# Reading a Minibinder's Interface with a Rhizobium Acetyltransferase

The minibinder covers a patch of helices and neighboring loops on an acetyltransferase from Rhizobium, where nonpolar side chains lie among charged and polar ones. The target sequence may represent just one domain of the protein.

Target: MSDKLFSTRDEPLTSEDLDVCRRVHEALCSGLKMDRSSEEADRLGSLIIELYRQGVHDESQLRLLAGGRRA

Starting binder, 90 residues: MSEEEKRERIRRLRARARRLLAKARKLAKRFKKQKKGAKEKGKAQRLIDSFKAQIAFANEQIDENQLDPAELILDNAQKTLKMYEDVVNN

This is the structural model for those sequences.
């Protein structure tokens, strides 16, 4: 087993990483006409951050995966 | 979650953000008194700037009733502050 199996998801995200998550959340809420104060938006925001921590860093992929999994 | 439980959680999250900021201010004062090289100063500056942005973001999320994301961001900010503390203390 090589050191390449070490996960980096325990390291803190930078503010730049979180900015990506913010943009995706705002885009999805706008596109889905979701109230940003709703519990649905709350769960979506958490999902986006967790997907990012798992390695999904591309904005387009984040929007696709988070948007499809929100139900 | 009842409205009472939600208000209590908001209060706890805001208090947590205040405590993290207070610790950051103490560490920043300590850092200013130290003789650090340019590399360490640059790293410390990036960490504290990132930390401050994360706290601001968490507070915005609390304002928007996004309590789960706010907590995750505060968890992340706490880890960022720990990295900053390590620079200050080493």
């Amino acid at each position: 087993m090589s050191d390449k199996l070490f996960s980096t998801r325990d390291e803190p995200l930078t503010s730049e990483d979180l900015d990506v998550c913010r943009r995706v959340h705002e885009a999805l809420c706008s596109g889905l006409k979701m109230d940003r104060s709703s519990e649905e938006a709350d769960r979506l925001g958490s999902l986006i951050i967790e997907l990012y921590r798992q390695g999904v860093h591309d904005e387009s992929q984040l929007r696709l995966l988070a948007g499809g999994r929100r139900a | 979650m009842s409205e009472e439980e939600k208000r209590e959680r908001i209060r706890r999250l805001r208090a947590r953000a205040r405590r993290l900021l207070a610790k950051a201010r103490k560490l920043a004062k300590r850092f200013k008194k130290q003789k650090k090289g340019a590399k360490e100063k640059g790293k410390a500056q990036r960490l504290i700037d990132s930390f401050k942005a994360q706290i601001a973001f968490a507070n915005e999320q609390i304002d928007e009733n996004q309590l789960d994301p706010a907590e995750l961001i505060l968890d992340n900010a706490q880890k960022t502050l720990k990295m900053y503390e390590d620079v200050v203390n080493n």

Every structure and binding effect here is computed, and however reasonable it looks, none has been measured. Each round makes one substitution in the incumbent, the best binder so far, and the substitution is carried forward only if the design ranks higher.

## The binder's loop and the start of its third helix

Round 1. Binder Asp68 rests against target Asp42 and hydrogen-bonds to it through the backbone, bringing two negative charges close. What does D68Y do?

Prediction: The design ranks lower. No reliable bound arrangement emerges, so contacts cannot explain the drop, though the bulky ring may be hard to accommodate.

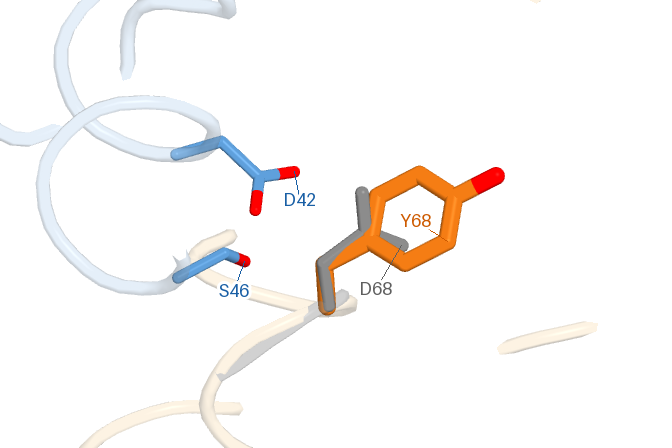
D68Y beside target Asp42 and Ser46, with the old side chain in gray, the new one in orange and target residues in blue. These views use one predicted model apiece and draw its polar contacts as dashes; only those that persist from model to model count as bonds in the text.

Round 2. In the binder's loop, Gln66 hydrogen-bonds to the backbone of target Arg36. How does Q66M fare?

Prediction: It ranks far lower. Methionine cannot make glutamine's side-chain bond, but the binder's placement is too uncertain to establish a cause.

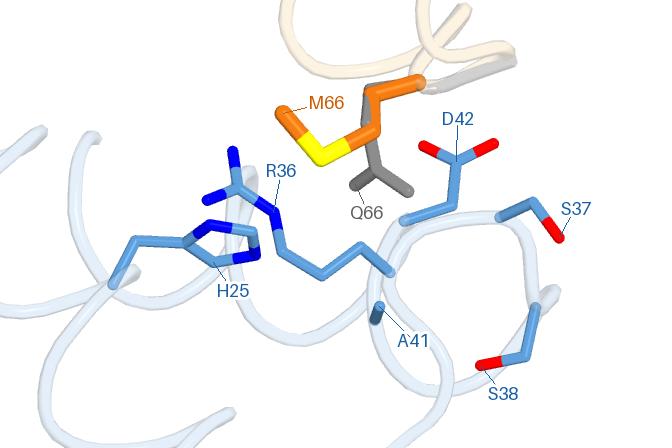
Q66M near target His25, Arg36, Ala41 and Asp42.

Round 3. What if Q66L replaces that same glutamine, with its bond to target Arg36?

Prediction: The design ranks far higher and becomes the incumbent. Leu66 settles against target His25, Ala41 and Asp42. Elsewhere, binder Gln54 gains a hydrogen bond to the backbone of target Leu13, and binder Asn65 stops packing against target Ser37. Leucine's fit probably matters, since methionine is also nonpolar and fares badly.

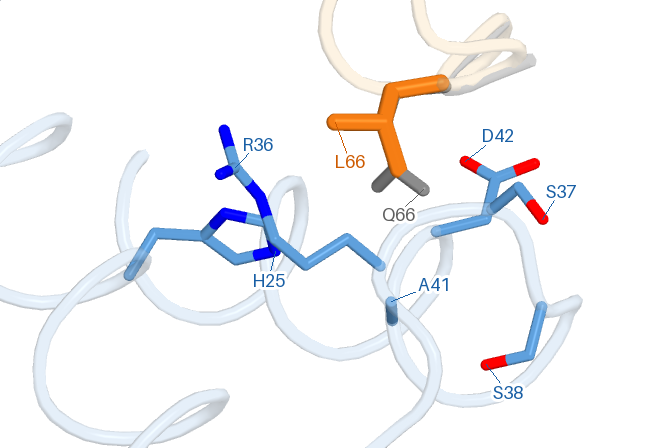
Q66L among target His25, Arg36, Ala41 and Asp42.

Round 4. Binder Pro69, early in the third helix, touches target Asp42, Gly45 and Ser46. What follows from P69L?

Prediction: This version ranks higher, so the incumbent now carries Q66L+P69L. Leu69 lies against target Gly45 and Ile49, and the backbones of binder Leu67 and Leu69 both hydrogen-bond to target Asp42. Unlike proline, leucine has a backbone NH, which may help the helix's first turn hold that carboxylate. The gain comes despite binder Gln54, Glu64 and Asn65 losing polar links to target Leu13, Arg36 and Ser37, respectively.

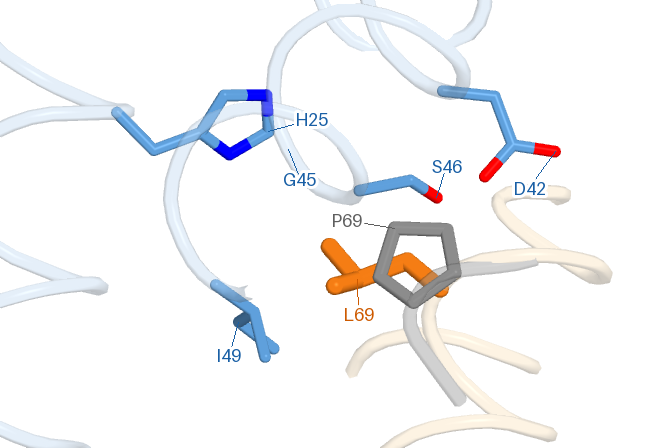
P69L facing target Asp42, Gly45, Ser46 and Ile49.

Round 5. Binder Leu67 meets target Asp42 through a backbone hydrogen bond. Does L67Y matter?

Prediction: The rank is about the same. Tyrosine keeps the bond, suggesting that this position contributes mainly its backbone.

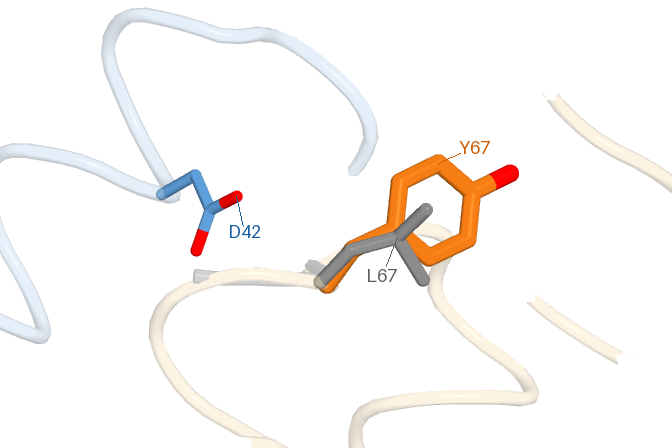
L67Y beside target Asp42.

## Along the binder's second and third helices

Round 6. Binder Leu72 leans on target Ser46. What happens with L72F?

Prediction: The design ranks far lower. Phe72 contacts target Ile49 instead, and its ring may be too large for the space between the helices.

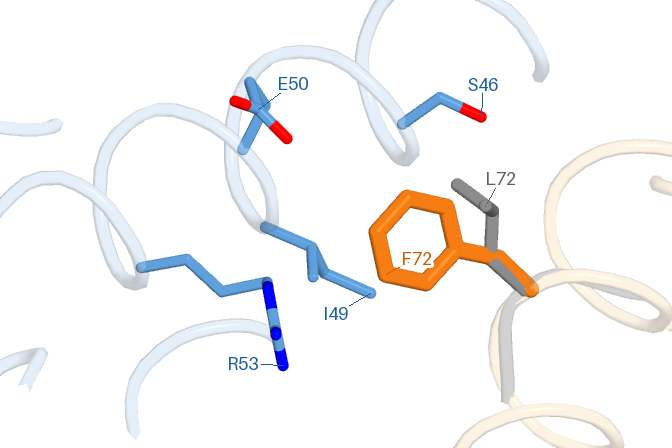
L72F with target Ser46, Ile49, Glu50 and Arg53.

Round 7. Binder Asp68 still sits against the like-charged target Asp42. How does the neutral amide of D68N compare?

Prediction: It ranks roughly level with the incumbent. Asn68 keeps the backbone bond and adds another hydrogen bond to target Asp42, so the original repulsion seems to cost little.

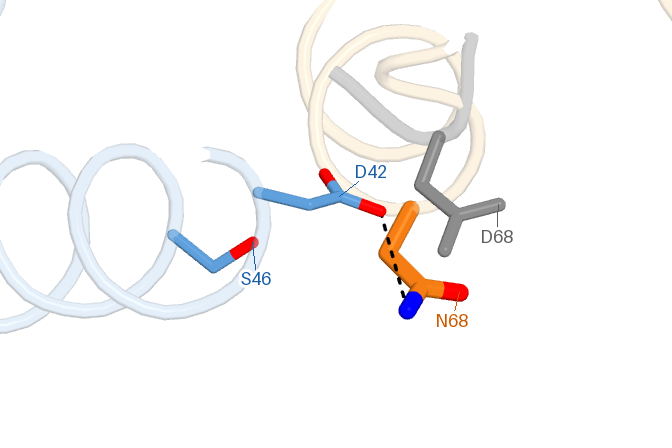
D68N next to target Asp42 and Ser46.

Round 8. On the binder's second helix, Ser50 hydrogen-bonds to the backbone of target Ser15. What comes of S50N?

Prediction: The ranking hardly moves. Asn50 bonds to target Ser15 through both backbone and side chain, and binder Gln54 regains its bond to target Leu13. Either small polar residue appears adequate.

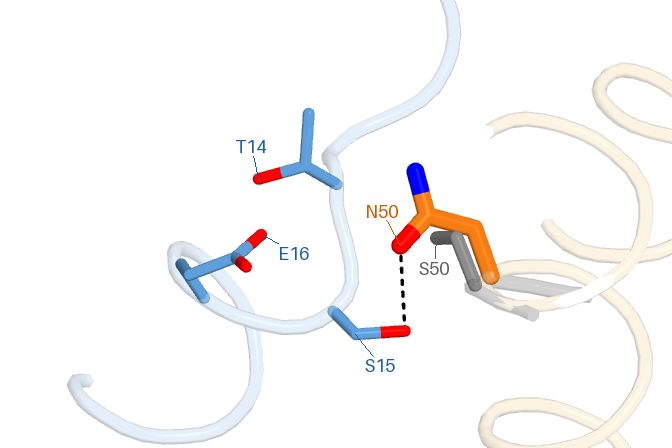
S50N alongside target Thr14, Ser15 and Glu16.

Round 9. Binder Glu64 now only grazes target Arg36 and Ser37. What is the effect of shortening it with E64D?

Prediction: The rank is essentially unchanged. Asp64 is just as peripheral, which probably explains the indifference.

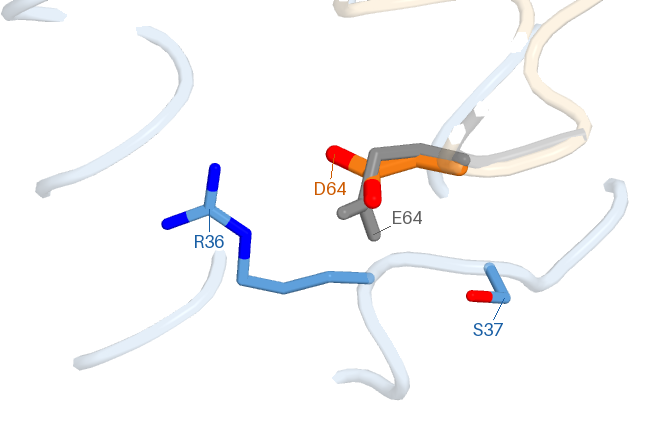
E64D near target Arg36 and Ser37.

## Around the target's Asp42 and Arg22

Round 10. Binder Leu69 covers target Gly45 and Ile49 while its backbone bonds to target Asp42. Where does L69S land?

Prediction: It ranks lower. Ser69 keeps the backbone bond and adds hydrogen bonds to target Asp42 and Ser46, and binder Glu64 regains its salt bridge. However, the packing against target Gly45 and Ile49 disappears, and the polar gains apparently cannot replace it.

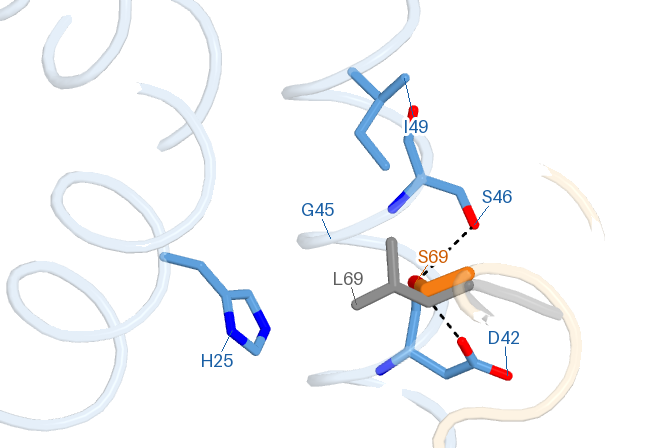
L69S opposite target Asp42, Gly45, Ser46 and Ile49.

Round 11. In the incumbent, binder Leu66 nestles against target Arg36, Ser37, Ala41 and Asp42. What does L66Y change?

Prediction: The two designs rank about equally. Tyr66 covers much the same patch, trading target Arg36 for His25 and bonding to the backbone of target Ser37. The site seems to have room for a ring.

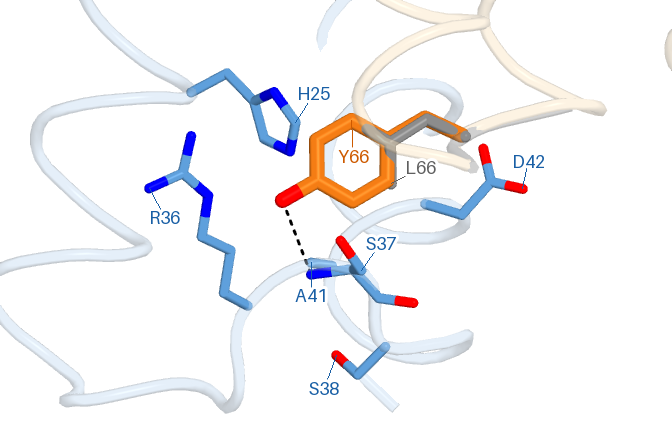
L66Y among target His25, Ser37, Ala41 and Asp42.

Round 12. Binder Glu60, in the second helix, forms a salt bridge with target Arg22. How does the design respond to E60W?

Prediction: It ranks far lower. Trp60 lies against target Arg22 but cannot pair with its charge, and binder Leu66 loses contact with target Ser37. The missing salt bridge is the likely cause, though added bulk may contribute.

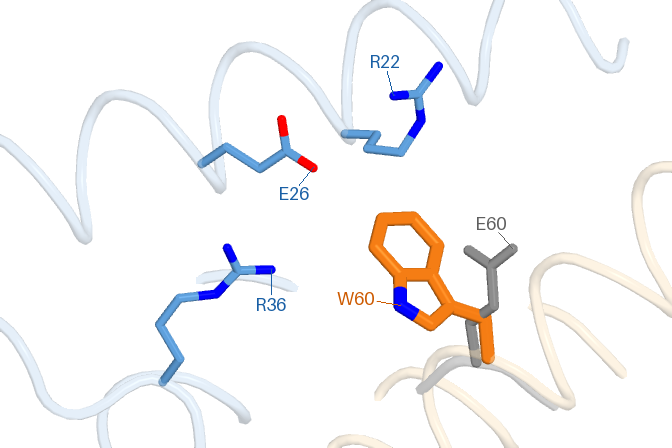
E60W with target Arg22, Glu26 and Arg36.

Round 13. Binder Asp68 touches target Asp42 and bonds to it through the backbone. What about the nonpolar substitution D68L?

Prediction: No real change in rank results. Leu68 packs against target Ser46 instead and keeps the backbone bond, which may be what counts here.

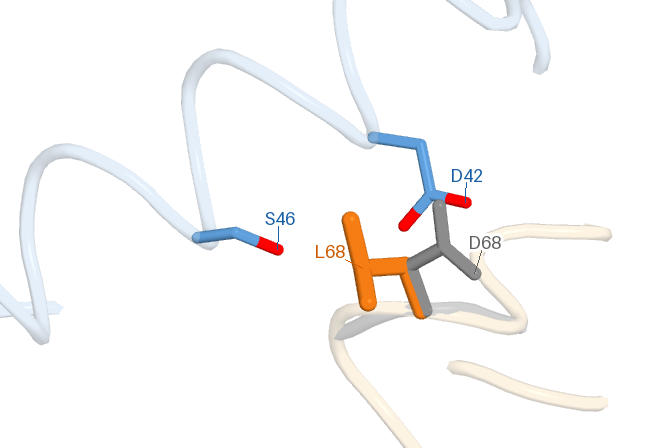
D68L beside target Asp42 and Ser46.

## The target-facing side of the third helix

Round 14. Binder Ile73 makes only glancing contact with target Ile49. What does I73E bring?

Prediction: The design ranks far lower. Glu73 brushes target Leu13, Leu18 and Ile49. Nearby contacts rearrange, with binder Phe57 and Leu72 replacing Leu69 against target Ile49, and binder Gln54 leaving target Leu18. A charge without a partner is probably costly in these oily surroundings.

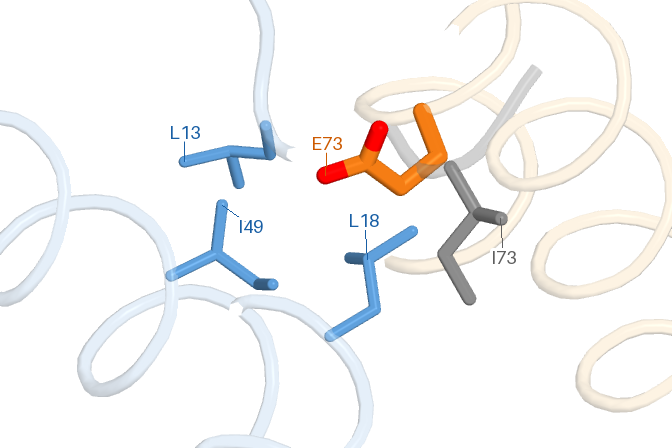
I73E amid target Leu13, Leu18 and Ile49.

Round 15. D68G removes the binder side chain that rests on target Asp42. How does that rank?

Prediction: It roughly ties with the incumbent. Gly68 retains its backbone bond to target Asp42, although binder Leu67 loses its own. The side chain at position 68 appears dispensable.

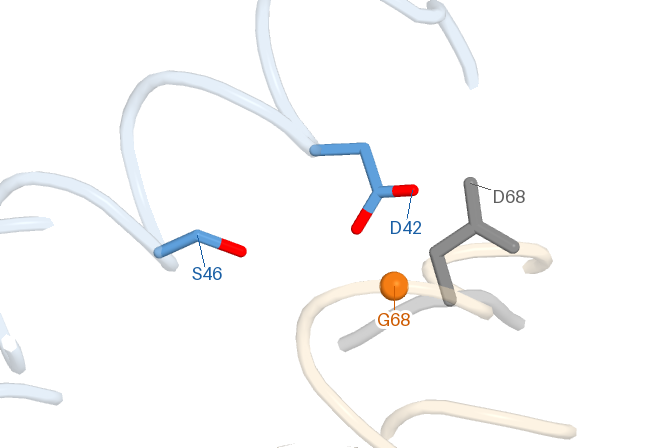
D68G near target Asp42 and Ser46.

Round 16. Binder Leu69 lies over target Gly45 and Ile49. What happens when L69F puts a ring there?

Prediction: The rank holds about steady. Phe69 preserves those contacts and the backbone bond to target Asp42, and also reaches target His25. Either large nonpolar residue seems to cover the patch adequately.

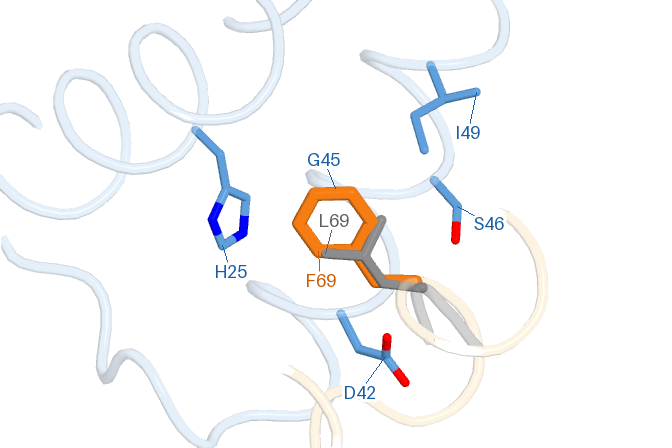
L69F facing target His25, Asp42, Gly45 and Ile49.

Round 17. Binder Leu72 contacts target Ser46. How does the smaller side chain of L72V fare?

Prediction: It ranks about the same. Val72 touches target Ile49, while binder Ser50 and Gln54 shift their contacts to target Leu13. Phenylalanine at position 72 also touches target Ile49, so its penalty more plausibly comes from size than from the change of partner.

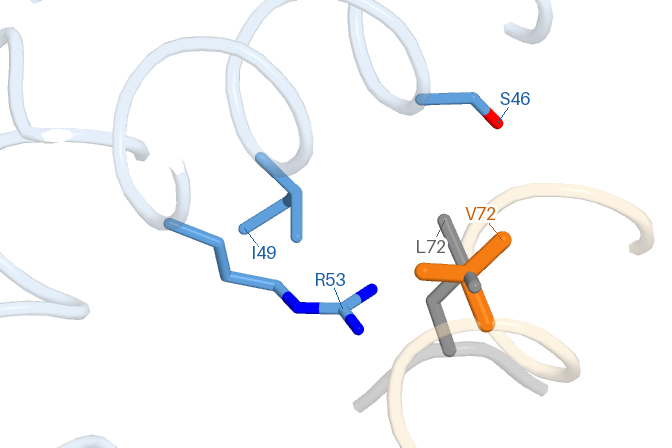
L72V with target Ser46, Ile49 and Arg53.

Round 18. Binder Thr80 lies just within reach of target Pro12 and Leu13. What is the result of T80I?

Prediction: This design ranks lower. Ile80 packs against target Pro12, binder Ser50 moves its bond from the backbone to the side chain of target Ser15, and binder Leu66 leaves target Ser37. These changes do not clearly explain the drop.

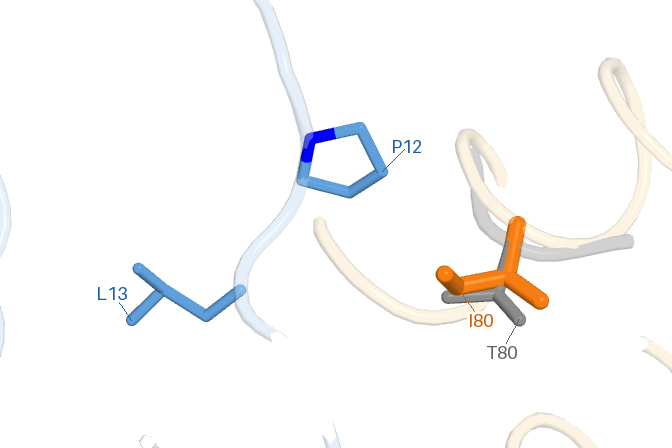
T80I beside target Pro12 and Leu13.

## The whole interface

The best design carries Q66L+P69L. It ranks far higher than the starting binder, and its interface is predicted with confidence.

Final binder: MSEEEKRERIRRLRARARRLLAKARKLAKRFKKQKKGAKEKGKAQRLIDSFKAQIAFANEQIDENLLDLAELILDNAQKTLKMYEDVVNN

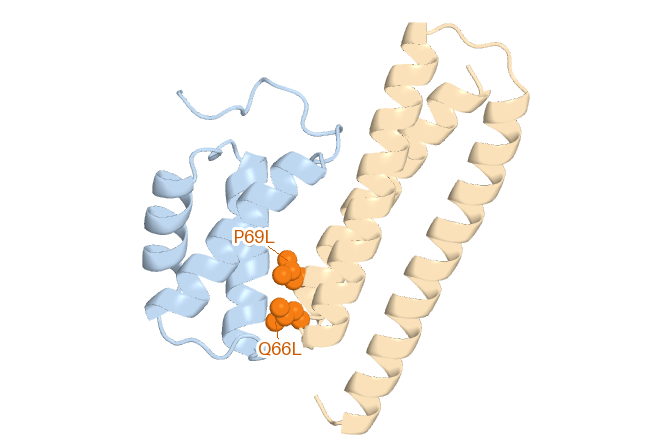
The final complex, with the target in pale blue, the binder in pale orange and the substituted side chains, Leu66 and Leu69, as orange spheres.

The predictions favor leucine at binder position 66, against target Ala41 and Asp42, with tyrosine about as good. At position 69 they favor leucine or phenylalanine over target Gly45 and Ile49. The backbone of binder residues 67 to 69 holds target Asp42, and the side chains at 67 and 68 have some freedom.

They also favor keeping binder Glu60 opposite target Arg22, a modest aliphatic residue such as leucine or valine at 72, and nonpolar isoleucine at 73. Binder Gln54 and Phe57 cover target Leu18, while binder Asn76, Lys79 and Met83 meet target Pro12, though no round tests these five positions.

The substitutions to avoid, on this computed evidence, are methionine at 66, tyrosine at 68, serine or a return to proline at 69, tryptophan at 60, phenylalanine at 72, glutamate at 73 and isoleucine at 80. Extra side-chain hydrogen bonds alone bring no predicted gain here, whereas both improvements come with closer packing by a leucine.